Tuning a two-helix minibinder against a DUF302 protein

The surface covered by this binder ran across several strands of the target, with a helical stretch on one side and a loop on the other. It was largely greasy, interrupted by a glutamate on the strands and a lysine on the helix. The target was a DUF302 domain-containing protein from Halanaerobium, possibly just one domain of it, and the binder was a 63-residue minibinder with two helices.

Target sequence: MSKYGIQKSVELSYQDAVSKVKSELKEEGFGVLAEIDMKKTFKEKLDKDMNNYLILEACNPAFAFEGIGEESELGLLLPCNVIIFENDKQEIKVAAIDPEKALGMSENKKVNEIAQEIKSRLERVIESI

Starting binder: SSEEDLSPEEKEELRRAKANYFEQQAILAATYDRVGGDQNDPAYQRALDNLKDAIVAIAEILS

Structure prediction before any mutation:
Amino acid sequence: MSKYGIQKSVELSYQDAVSKVKSELKEEGFGVLAEIDMKKTFKEKLDKDMNNYLILEACNPAFAFEGIGEESELGLLLPCNVIIFENDKQEIKVAAIDPEKALGMSENKKVNEIAQEIKSRLERVIESI
Amino acid sequence: SSEEDLSPEEKEELRRAKANYFEQQAILAATYDRVGGDQNDPAYQRALDNLKDAIVAIAEILS
């Protein structure tokens, strides 16, 4: 169980899982504004080896605009990270941030509704993989 | 190592590295919008590399 998010083991290859996650994010209205290949990054910058690990920075522009308008500090939770990685047992895992866990309960009802909607969309993405 | 194993000086360094990460993230997002989502644009690639540096800096403090 992830402390920060929604996680699932998948029966896809790493490459197929990456492709599927990107497709499902798009279907849910998220753009992927960054892809950070951590394996390549640590090899290039530190000469360290690690298993496959990709961070996708996903953003739904309408929810981001509305959320930041309600609470400026929501920018700390945006864009939403979705990760695809290979663990030490060579299992492929997909995980997304749970914005309700990351945010906590806000006194602003609109902020909580936005977080819940983002969470629901990310849950559908993870469930579809 | 984990954050709980850090000295007070290392905890302050980590706090600053996290703040820098969020700054570079904001710059990348703004750059992405400015270049119309063109991830091959040199300005975007520079912002992305700066974000990667910020991630590595955090990882080095925790190692």

Every structure and binding effect here is a model prediction, and experiments might show something different. A script chose the mutations, applying them each time to the incumbent, the best design so far.

The first variant was Y32G/E60D. Binder Y32, in the first helix, had rested against target L33, and binder E60, in the second, against target L46. Predicted binding went down, and the model could no longer place the binder with confidence. Glycine removes the ring and tends to loosen a helix, while aspartate has less reach than glutamate, so either mutation could have been responsible.

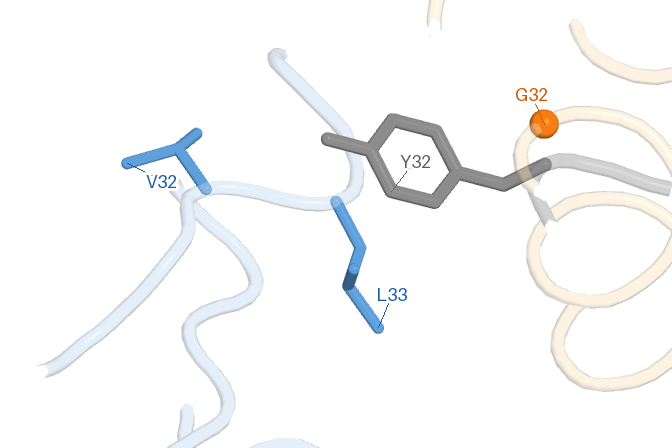
Y32G near target V32 and L33, with the old side chain in gray, the new one in orange and target residues in blue. Only one of the repeated predictions is pictured each time, with dashes for its possible hydrogen bonds; the text goes by what most predictions agree on, which may be fewer bonds.

Next came S2N/Q25F. Binder S2, in the opening loop, had no lasting contact, while Q25 in the first helix hydrogen-bonded to target E57 and touched P79. Modelled binding improved, and this became the incumbent. N2 made no lasting contact either, but F25 packed against target L33, E57, L78 and P79. Binder Y21 also gained hydrogen bonds to target E57 and N81 and a contact with P79. The ring probably suited this greasy patch, with Y21 taking over the polar job, although the two mutations were not tested apart.

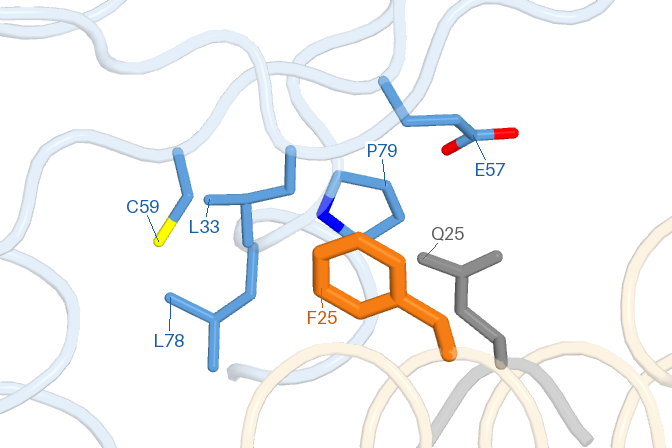
Q25F among target L33, E57, C59, L78 and P79.

L51R changed a leucine in the binder's second helix that lay against target I36 and E57. For this variant, computed binding was far lower, with no reliable placement. An arginine might seem a natural partner for E57, but it probably brought too much length and charge into a closely packed spot.

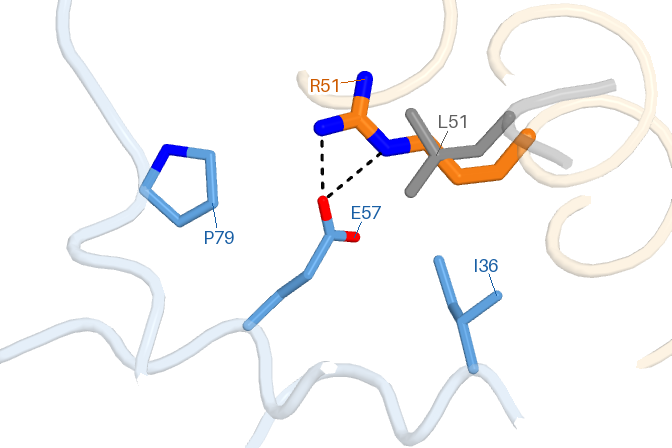
L51R beside target I36, E57 and P79.

D49W replaced an aspartate in the second helix that formed a salt bridge with target K45. The prediction was that binding stayed about the same, so the incumbent remained. The tryptophan packed against K45, and a flat ring along the lysine's carbon chain may have made up for the lost charge pair.

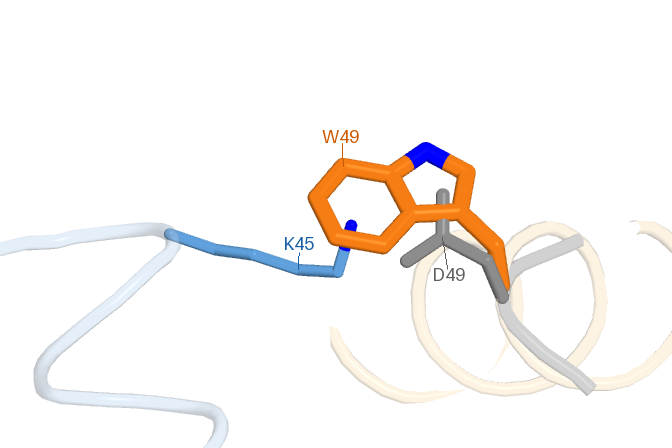
D49W next to target K45.

D49I gave up the same salt bridge to K45, this time for a branched aliphatic side chain. Predicted binding dropped, and the binder's position became uncertain. Isoleucine offers neither a negative charge nor a broad aromatic face, so perhaps it had no good way to engage the lysine.

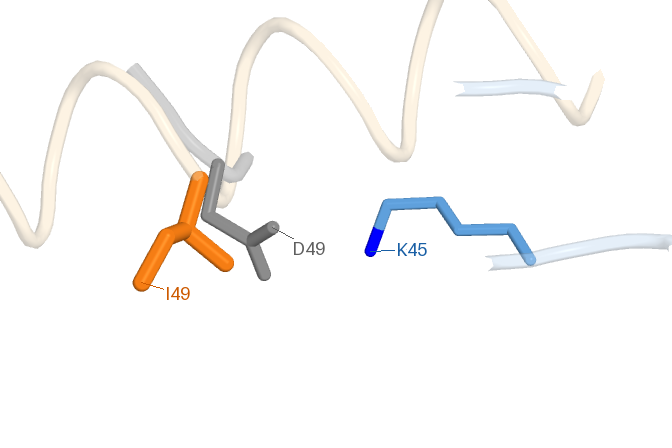
D49I next to target K45.

F22L altered a first-helix phenylalanine that touched target L76. Modelled binding was essentially unchanged, and the mutation was not kept. Leucine touched L76 too, which suggests that this contact needed a hydrophobic side chain but not necessarily a ring.

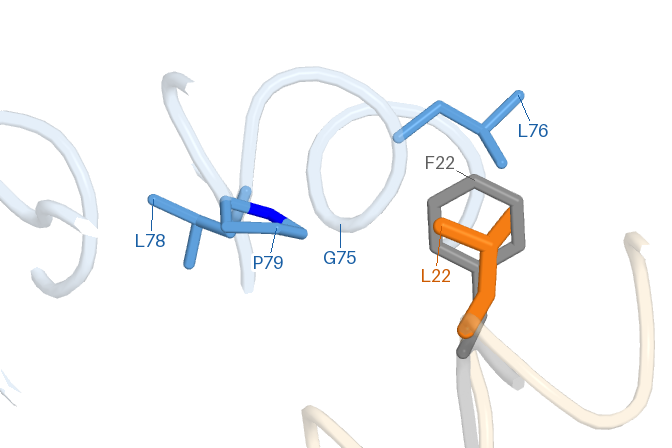
F22L near target G75, L76, L78 and P79.

F25I changed the binder phenylalanine lying against target L33, E57, L78 and P79. Here computed binding was lower, and no convincing complex emerged. Isoleucine is also hydrophobic, but it is shorter and branches close to the backbone, so it probably could not span the patch as the ring had.

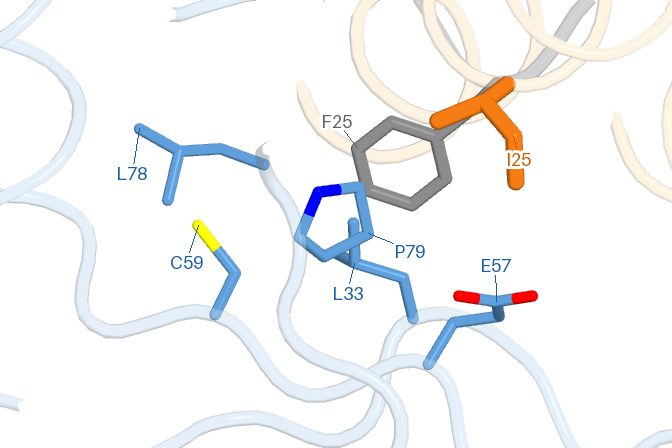
F25I among target L33, E57, C59, L78 and P79.

A59L enlarged an alanine near the end of the binder's second helix, where it met target F42. The model suggested weaker binding and did not settle on an arrangement. The likely reason was crowding: where a methyl group already reaches the target, a leucine can push the helix away.

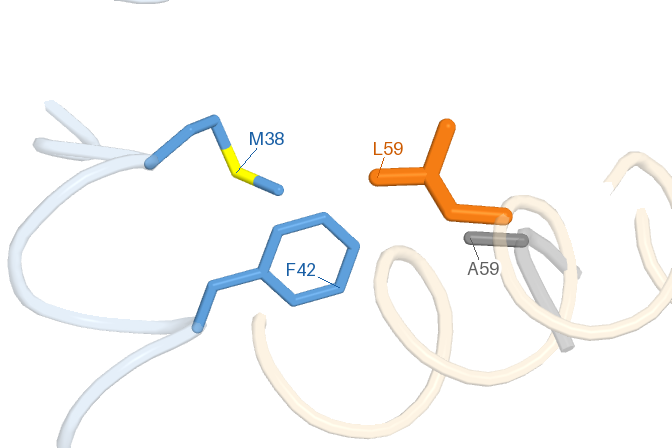
A59L facing target M38 and F42.

D53Y replaced the binder's other aspartate paired with target K45. Predicted binding fell, again without a trustworthy placement. Losing the salt bridge is the simplest explanation. A ring had been tolerated at position 49, but one turn along the helix it may have approached the lysine at a less useful angle.

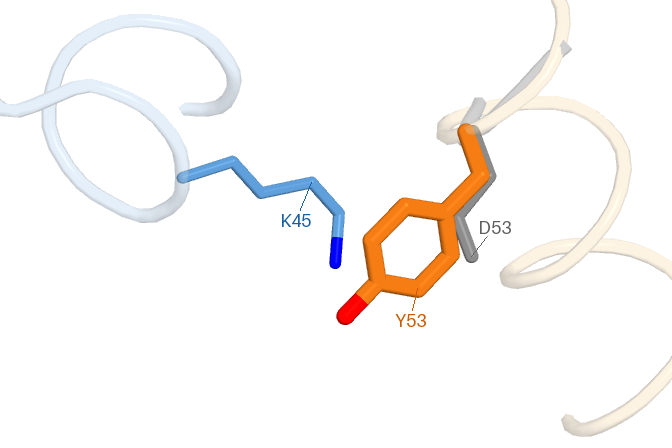
D53Y next to target K45.

Y21T/D49E touched both helices. Binder Y21 had hydrogen-bonded to target E57 and N81 and leaned on P79, while D49 paired with K45. Modelled binding was reduced, and the way the chains met was left in doubt. Glutamate keeps the negative charge, whereas threonine's hydroxyl has far less reach than tyrosine's. That makes Y21T the likelier culprit, though the pair cannot establish it.

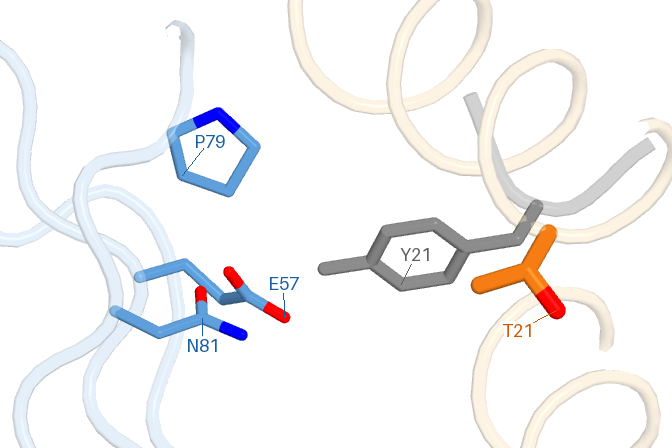
Y21T near target E57, P79 and N81.

I55H changed a second-helix isoleucine of the binder that packed against target I36 and M38. Computed binding was much higher, making this the new incumbent. The histidine touched M38 and the target's own I55, and it hydrogen-bonded to target E57. Elsewhere, binder Y21 gained packing against E57 and binder L28 against target L33. Histidine seems to have matched a mixed environment, offering a flat face to the greasy residues and a polar edge to the glutamate.

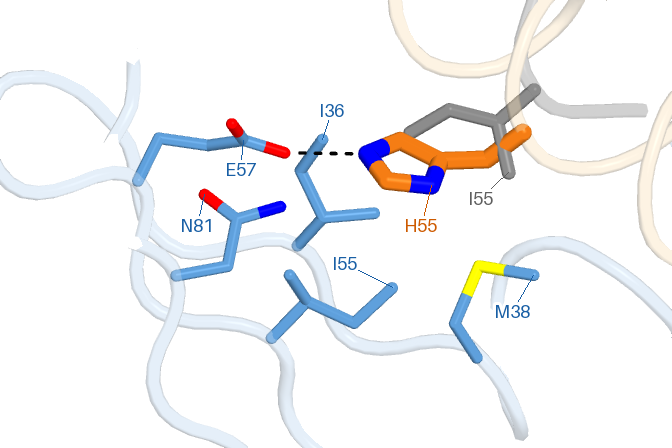
Binder mutation I55H among target I36, M38, I55, E57 and N81.

E4W/H55W introduced two tryptophans. Binder E4, in the opening loop, had only grazed target K3, while H55 held the contacts just described. The model predicted much weaker binding and found no dependable fit. Tryptophan can donate a hydrogen bond, but it was probably too bulky to do so from the histidine's place. A contribution from E4W cannot be excluded.

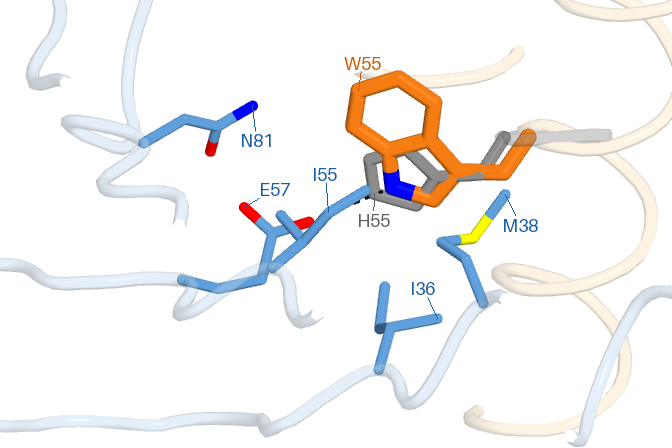
H55W among target I36, M38, I55, E57 and N81.

L48V/E60Q made two modest changes to the second helix. Binder L48 had brushed target A34 and I36, and E60 lay against L46. Predicted binding went up, and both mutations were carried forward. V48 and Q60 kept the same partners, and binder Y21 actually lost its packing against E57, so the contacts did not explain the gain. A neutral amide may be more comfortable than a charge beside a leucine, but neither mutation was tested alone.

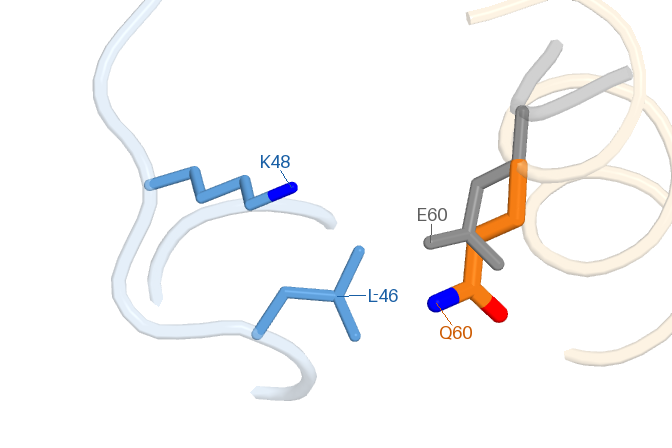
E60Q near target L46 and K48.

H55M returned to the binder histidine, which in this incumbent touched target I36, M38 and I55 and hydrogen-bonded to E57. Modelled binding was sharply reduced. Methionine packed against all those residues but could not supply the hydrogen bond. Binder V56 gained a contact with target K45, while L28 lost its contact with L33. Like the original isoleucine, methionine probably left the glutamate short of a polar partner, a cost that packing did not repay.

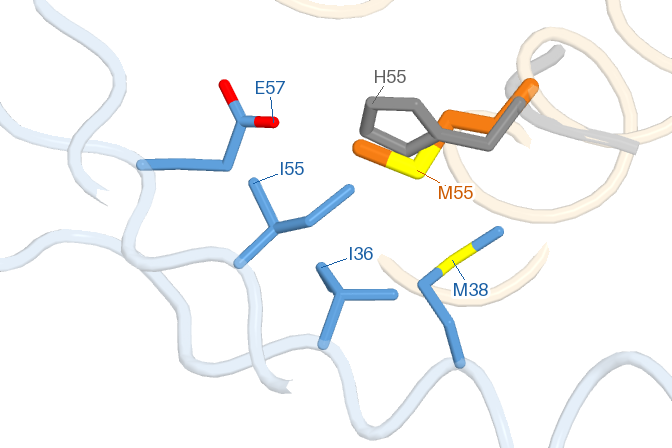
H55M among target I36, M38, I55 and E57.

E23R reversed the charge of a first-helix residue that had no persistent contact with the target. Computed binding was higher, and the variant became the incumbent. The arginine made no persistent contact either, so the interface offered no explanation. An effect on the binder's overall charge or helix stability is possible.

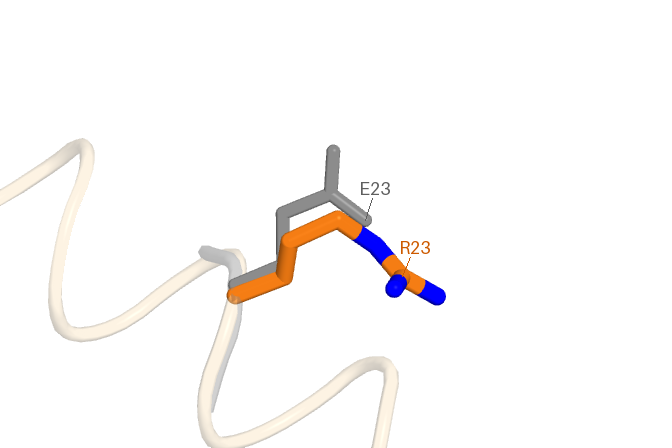
E23R, with no target residue close enough to be drawn.

E9A/A43D changed one residue in each binder helix, neither in regular contact with the target. The model suggested about the same binding, and the incumbent stayed. The new side chains did not engage the target either, which probably explains the lack of effect.

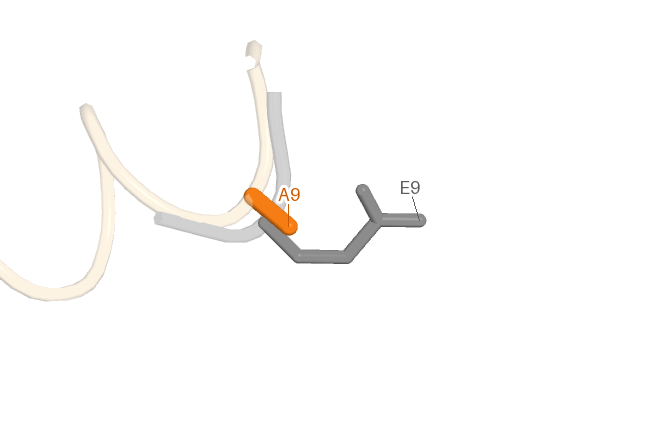
E9A, with no target residue close enough to be drawn.

The best design overall was therefore the E23R variant, carrying S2N/E23R/Q25F/L48V/I55H/E60Q. Its predicted binding was far better than that of the starting binder, and its interface was modelled with confidence.

Final binder: SNEEDLSPEEKEELRRAKANYFRQFAILAATYDRVGGDQNDPAYQRAVDNLKDAHVAIAQILS

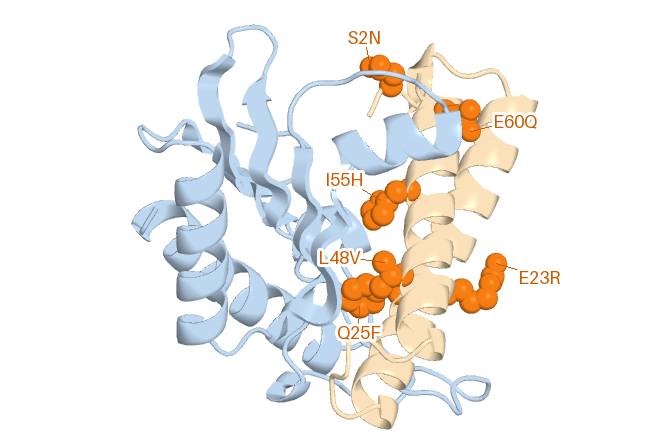
The whole final complex, with the target in pale blue, the binder in pale orange and the side chains that differ from the start as orange spheres.

The predictions favored a binder that surrounded target E57 with close packing and hydrogen bonds. At binder position 55 that meant histidine, compact and polar, over isoleucine or methionine. Position 21 carried a tyrosine long enough to reach target E57 and N81, and position 51 did much better with leucine than arginine. Position 25 favored phenylalanine, whose ring finally covered target L33, E57, A58, C59, L78 and P79. Binder L28 and Y32 also packed against target L33, and Y44 hydrogen-bonded to its backbone, while position 22 accepted either phenylalanine or leucine.

Along the target's helical side, the predictions favored aspartates at binder positions 49 and 53 to pair with K45, though tryptophan was tolerated at 49. They preferred a small alanine at 59 against target F42, with binder K52 lying across target I36, T41 and K45, and binder V56 and Q60 covering L46. The changes to avoid were a long, charged side chain at 51, extra bulk at 59 and probably 55, isoleucine in place of the ring at 25, isoleucine at 49 or tyrosine at 53, and any swap that took a hydrogen bond from E57 without supplying another.